# Nanobody edits against small ribosomal subunit protein uS11

The target is small ribosomal subunit protein uS11: MAKDATRIRRRERKNIASGIAHVNSSFNNTTITITDAQGNAIAWSSAGTMGFKGSRKSTPYAAQVAAEDVAKKAQEHGMRTLEVEVAGPGSGRESALRALQAAGFTVTSIRDVTTIPHNGCRPRKRRRV

The starting nanobody, numbered sequentially rather than by an antibody scheme: QLQLVESGGGLVQAGGSMRLSCAASGFTFIQFMGWHRQAPGKQRELVAKILNEWERYDDSVKGRFTISRDNTKNTVYLQMNSLKVEDTAVYYCAAVFARGDEPYTYWGQGTQVTVSS

Predicted structure:
Amino acid sequence: MAKDATRIRRRERKNIASGIAHVNSSFNNTTITITDAQGNAIAWSSAGTMGFKGSRKSTPYAAQVAAEDVAKKAQEHGMRTLEVEVAGPGSGRESALRALQAAGFTVTSIRDVTTIPHNGCRPRKRRRV
Amino acid sequence: QLQLVESGGGLVQAGGSMRLSCAASGFTFIQFMGWHRQAPGKQRELVAKILNEWERYDDSVKGRFTISRDNTKNTVYLQMNSLKVEDTAVYYCAAVFARGDEPYTYWGQGTQVTVSS
Repeated sequence: MAKDATRIRRRERKNIASGIAHVNSSFNNTTITITDAQGNAIAWSSAGTMGFKGSRKSTPYAAQVAAEDVAKKAQEHGMRTLEVEVAGPGSGRESALRALQAAGFTVTSIRDVTTIPHNGCRPRKRRRV
Repeated sequence: QLQLVESGGGLVQAGGSMRLSCAASGFTFIQFMGWHRQAPGKQRELVAKILNEWERYDDSVKGRFTISRDNTKNTVYLQMNSLKVEDTAVYYCAAVFARGDEPYTYWGQGTQVTVSS
């Protein structure tokens, strides 16, 4: 019988008003993990755990369903505000973000970490000769 | 039995370098791994994380720290270059893993990094 759940939930599972959503949108799957500011895991979901298989796990709809599921779980902890970090080239990134917003979260920042640390590298301007 | 074994911490002069290692064993489904740090009197904060081939860095360490993984082991490394006194903290390895539909964070015991001026 598990008994320390009350202490754990009080410390890490209730009254957590803000957190970080880690959206990994790969070619094979969309996975969303929500942590508090200290990195403790609060909720997660994926297209796979929602029952999607094969190439359907990387679709926009599968990402939406995973995001809706994780949003519900995080809201049970009192969470209202998210920073969002998005990684990967998958087609579900935008759908996951919209689903988190539609669930009622205040999204305070959005960071795309798909590229290496020099984010936003653009093509160099051509010189005229 | 779940285990995170950290190594590599110690004392270093400002401008120096240090490499931390974290070996994970006993985990069944790791979502991602990373490094966090906690300075005295402050909250624990993310330093870097790695998921498959994607890396994320806190802005304060970007360009100076590099996270990597040994593809033959569940071991992650943190290469810390151009260290500053502000980098002084206990560094914790963390593994985020799933059991069913519940996520968990397992924390290492921490390794002290002290940067002297």

The structures and the effect of every edit are inferred from computational predictions, not measured.

## Mutant 1: L51Y

Leu51, in the binder's CDR2, rests against the target's Asn24. What happens when a tyrosine takes its place?

Prediction: A gain, so L51Y enters the baseline. Tyr51 keeps the contact with Asn24, reaches target Ala87 and hydrogen-bonds to target His22 and Glu85. The pose shifts, costing a few contacts, including a salt bridge from binder Asp59 to target Arg111. The new hydrogen bonds, which a leucine side chain cannot make, probably outweigh those losses.

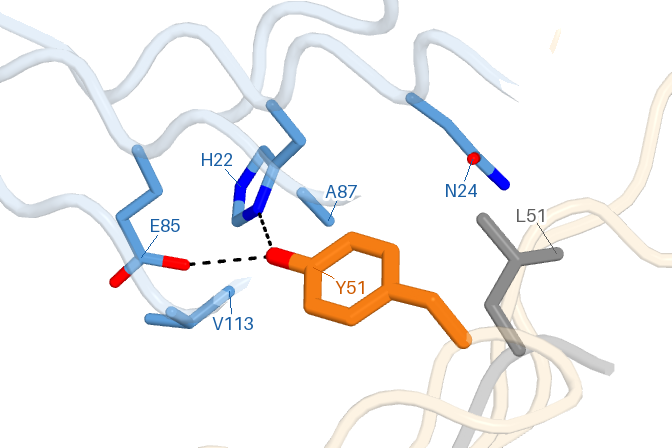
L51Y, with the old side chain gray, the new one orange, and target residues including His22, Asn24 and Glu85 blue. The close-ups each come from a single predicted structure, whose polar contacts are dashed; the description keeps to bonds found in a majority of the models.

## Mutant 2: W54I/V96L

The binder's Trp54, in CDR2, lies across target Ala87, Gly88, Pro89 and Thr114, while Val96 in CDR3 grazes target Thr33 and Gly39. How do isoleucine and leucine fare in their places?

Prediction: The pair brings a large loss. No reliable pose emerges, so there are no new contacts to interpret. Isoleucine may be a poor substitute for a broad ring, or leucine may crowd position 96, but the two effects cannot be separated.

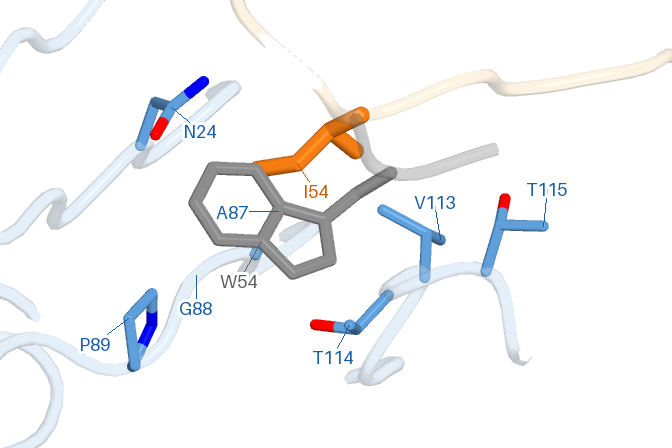
W54I, with target residues including Ala87, Gly88, Pro89 and Thr114.

## Mutant 3: R56H

Arg56 in CDR2 forms a salt bridge with target Glu85 and lies against target Val113 and the like-charged Arg111. What does histidine do here?

Prediction: It causes a loss, and Arg56 stays. In a shifted pose, His56 still meets Arg111 and Val113 but no longer touches Glu85. Histidine is shorter and mostly neutral, which suggests that the salt bridge is worth more than any relief from charge repulsion.

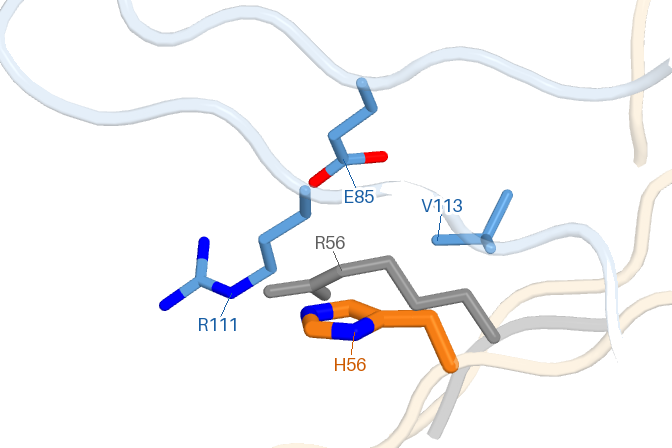
R56H beside target Glu85, Arg111 and Val113.

## Mutant 4: Y104H

Tyr104 in CDR3 makes only glancing contact with target Ala41. Does a change to histidine matter?

Prediction: A loss follows, leaving the baseline as it was. His104 brushes Ala41 much as tyrosine does, so the contacts do not explain the result.

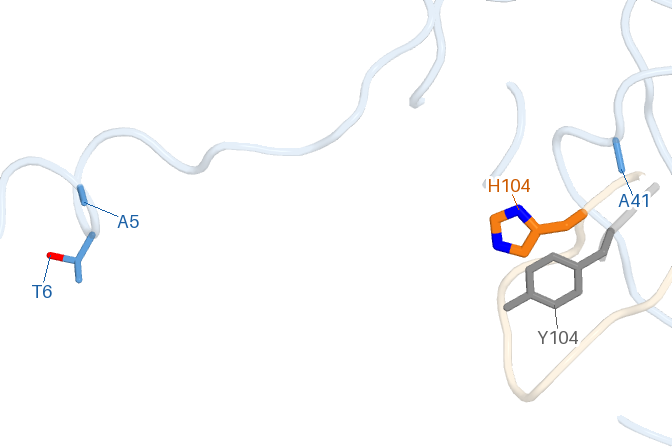
Y104H with target Ala5, Thr6 and Ala41.

## Mutant 5: E55A

Glu55 in CDR2 sits at the fringe of target Val113. What comes of trimming it to alanine?

Prediction: This is a gain, and E55A is carried forward. Ala55 only skims target Val113 and Ile116. Nearby, binder Lys49 settles against target His22, while binder Tyr51 leaves target Asn24. Removing a charge with no evident partner may help the loop sit better, though the contacts offer no firm explanation.

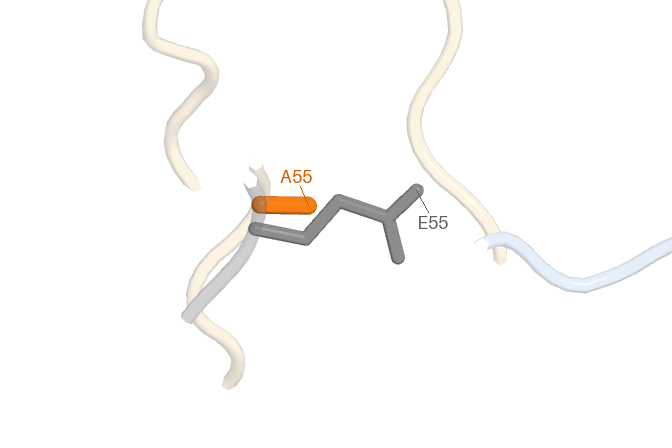
E55A, with no target residue near enough to be drawn.

## Mutant 6: T105S

Thr105 in CDR3 hydrogen-bonds to the backbone of target Gly39 and Ala41 and leans on Asn40 between them. How does serine, one methyl group smaller, compare?

Prediction: Serine gives a loss and is not kept. Both backbone hydrogen bonds survive, but the packing against Asn40 disappears, and a new contact from binder Tyr106 to target Ala5 does not compensate. Threonine's methyl probably fills space and helps orient the hydroxyl.

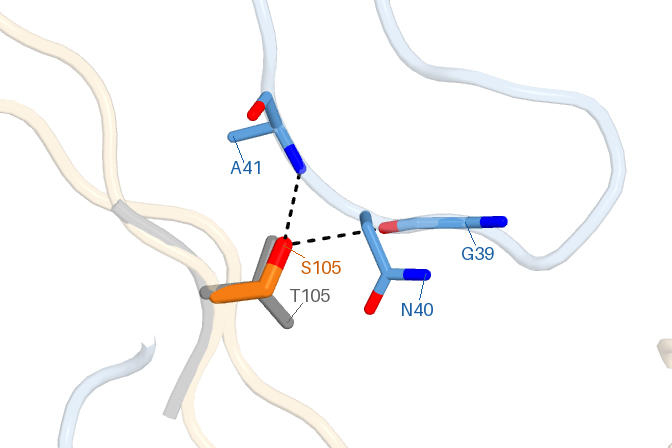
T105S alongside target Gly39, Asn40 and Ala41.

## Mutant 7: R56Y

The binder's Arg56 still pairs with target Glu85 and touches target Arg111 and Val113. What is the effect of tyrosine at this position?

Prediction: A large loss, so the baseline stands. Tyr56 hydrogen-bonds to Arg111 and stays against Val113, but the salt bridge is gone. Binder Tyr51 also loses its hydrogen bond to Glu85, among other rearrangements. Leaving that acidic residue without either partner probably costs more than new CDR3 contacts with target Arg10 return.

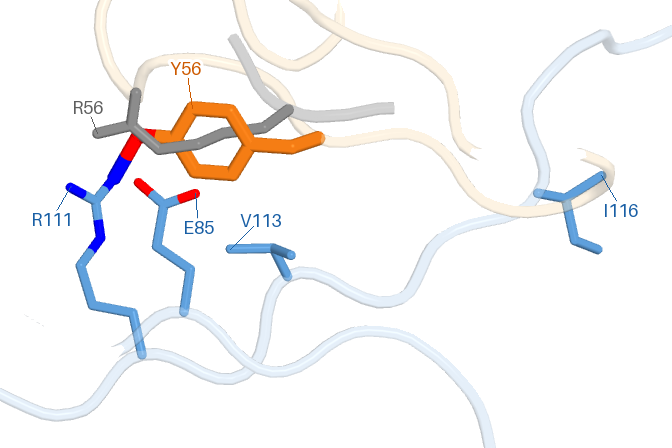
R56Y with target Glu85, Arg111, Val113 and Ile116.

## Mutant 8: A55S/V96G

Binder Ala55 lightly touches target Val113 and Ile116, and binder Val96 does the same with target Thr33, Gly39 and Ala41. What if they become serine and glycine?

Prediction: Together they produce a large loss, and the binder cannot be placed with confidence. Glycine might loosen the base of CDR3 by removing a branched side chain, but neither edit is tested alone. Both are dropped.

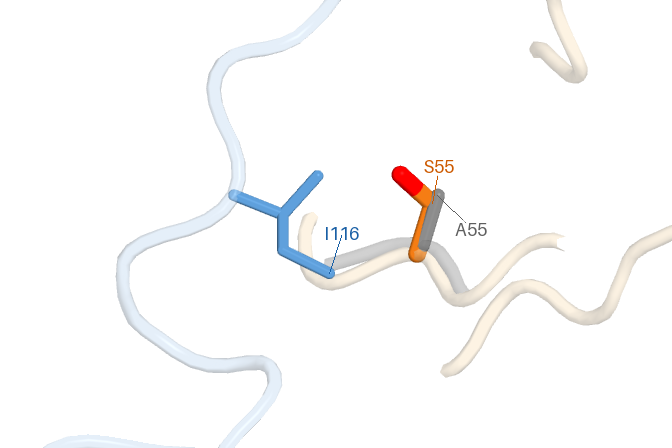
A55S laid onto the earlier design's pose, with target Ile116.

## Mutant 9: F29N/W54F

Phe29 in CDR1 has no consistent contact with the target, whereas binder Trp54 covers target Ala87, Gly88, Pro89 and Thr114. How does the design respond to asparagine at 29 and phenylalanine at 54?

Prediction: It registers a gain, and both edits join the baseline. Asn29 just reaches target Trp44. Phe54 trades Ala87 for target Val113 and keeps the other three contacts. The smaller ring may fit this loop surface well, but the credit could belong to either edit or both.

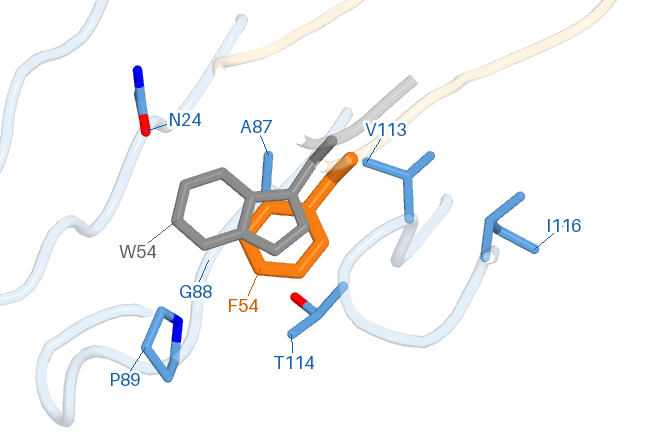
W54F among target residues including Gly88, Pro89, Val113 and Thr114.

## Mutant 10: G100E

Gly100 in CDR3 makes faint contact with target Trp44. What does adding a glutamate side chain do?

Prediction: There is essentially no change, and Gly100 is retained. Glu100 finds no lasting partner on the target, although its neighbour Asp101 now rests on target Trp44. The added charge probably faces solvent.

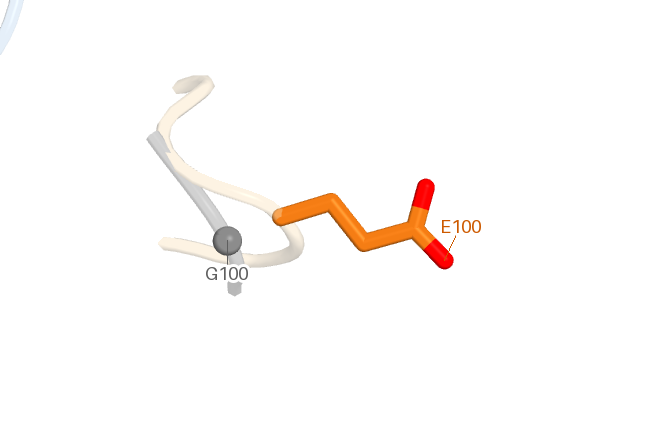
G100E, with no target residue within drawing range.

## Mutant 11: T105N

Binder Thr105 holds the backbone of target Gly39 and Ala41 and sits against target Asn40. How does asparagine, with its larger polar group, perform?

Prediction: The result is a loss, so threonine remains. Asn105 keeps both hydrogen bonds and presses on Asn40 and Ala41, but the binder's framework Trp107 loses its hydrogen bond to Asn40. The amide may fit only at that neighbour's expense.

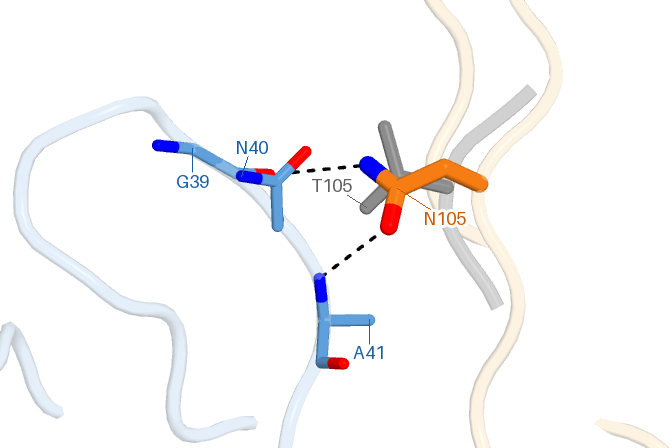
T105N next to target Gly39, Asn40 and Ala41.

## Mutant 12: R56Y

With F29N/W54F now in the baseline, binder Arg56 still bridges to target Glu85 and contacts target Arg111 and Val113. How does tyrosine fare in this setting?

Prediction: Again a loss, though a milder one, and the edit is dropped. Tyr56 hydrogen-bonds to Arg111 and touches Val113, this time leaving the rest of the interface intact. That points more directly to the missing Glu85 interaction as the likely cost.

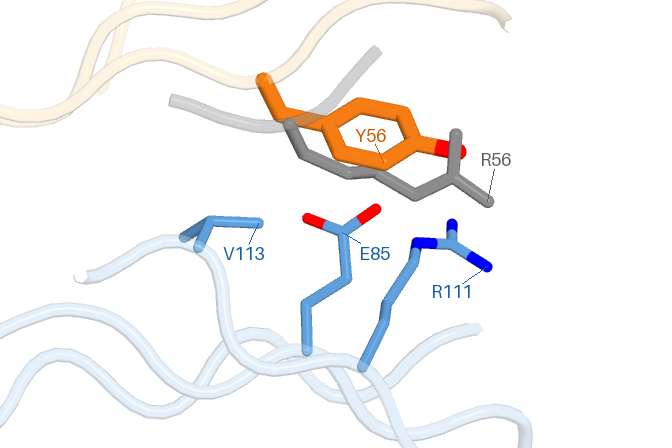
R56Y near target Glu85, Arg111 and Val113.

## Mutant 13: F54Y

Binder Phe54 lies on target Gly88, Pro89, Val113 and Thr114. What follows from giving its ring a hydroxyl?

Prediction: The design holds about level, and Phe54 stays. Tyr54 loses Pro89, keeps the other three contacts and adds no hydrogen bond to the target. The aromatic ring seems to do the work.

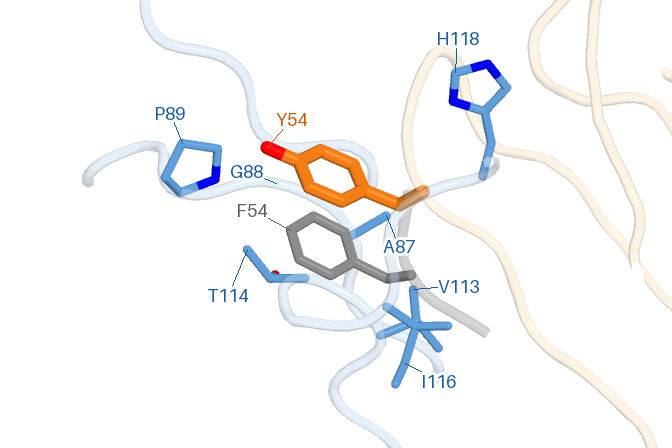
F54Y, with target residues including Gly88, Pro89, Val113 and Thr114.

## Mutant 14: F32L/V96T

In the current baseline, Phe32 in CDR1 sits against target His22 and Thr33, and binder Val96 skirts target Thr33, Gly39 and Ala41. What happens with leucine at 32 and threonine at 96?

Prediction: A large loss rules the pair out. Leu32 reaches only His22, while Thr96 keeps valine's faint contacts. Binder Tyr51 loses its hydrogen bond to His22, and binder Arg56 parts from target Val113. The phenyl ring may support this network, but a polar group at 96 could also be responsible.

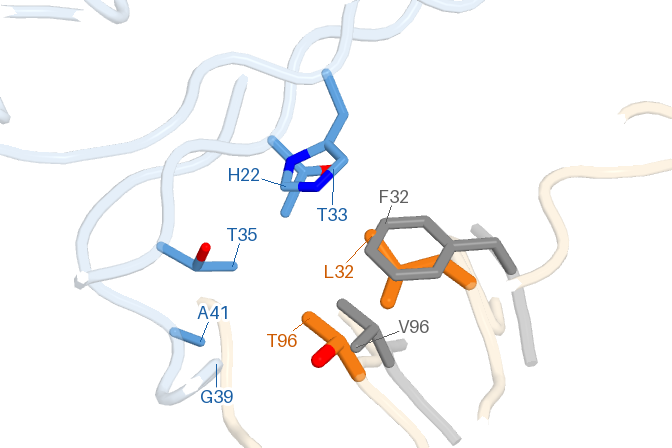
F32L/V96T with target His22, Thr33, Thr35, Gly39 and Ala41.

## Mutant 15: T105Q

Binder Thr105 touches target Asn40 and bonds to the backbone on either side of it. How does the longer glutamine compare?

Prediction: Glutamine incurs a large loss and is set aside. It still hydrogen-bonds to target Gly39 and Ala41, but Asn40 loses both its packing with this position and its hydrogen bond to binder Trp107. Serine and asparagine each forfeit only one of these, which may explain their smaller losses.

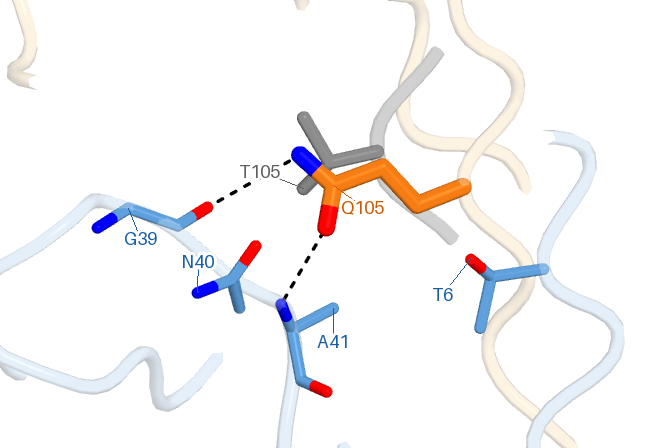
T105Q with target Thr6, Gly39, Asn40 and Ala41.

## What this target wants from a binder

The best design overall is mutant 9, which carries F29N/L51Y/W54F/E55A. It has a confidently modelled interface and shows a large predicted gain over the start.

Its sequence: QLQLVESGGGLVQAGGSMRLSCAASGFTNIQFMGWHRQAPGKQRELVAKIYNEFARYDDSVKGRFTISRDNTKNTVYLQMNSLKVEDTAVYYCAAVFARGDEPYTYWGQGTQVTVSS

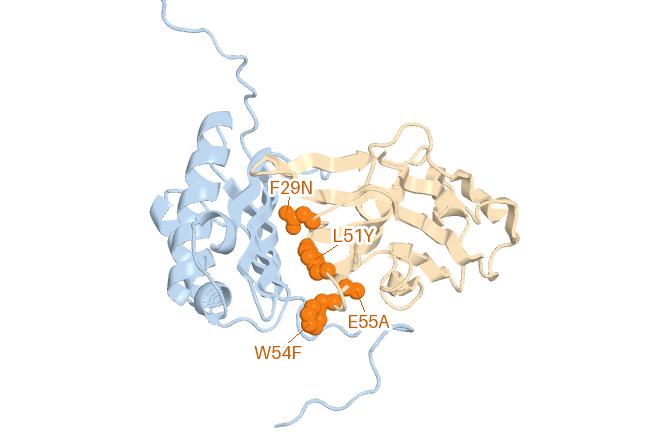
The whole final complex, with the target pale blue, the binder pale orange and side chains that differ from the start as orange spheres.

The predictions favor a CDR2 that satisfies the target's His22 and Glu85. Binder Tyr51 hydrogen-bonds to both, Lys49 also engages both, and Arg56 adds a salt bridge to Glu85 that neither histidine nor tyrosine replaces. Binder position 54 suits an aromatic ring against the target loops around Gly88 and Thr114, with phenylalanine and tyrosine about equal. At binder position 55, alanine is preferred to glutamate.

In CDR3, the predictions favor threonine at 105, which bonds to the target backbone while preserving the contacts around target Asn40, and tyrosine over histidine at 104. Binder Gln31, Ala98 and Pro103 gather around target Trp44, though no edit tests them.

The changes to avoid are those that remove the binder's Arg56 charge or resize Thr105. Keeping its Phe32 and Val96 is also prudent, although the large predicted losses there all come from paired edits.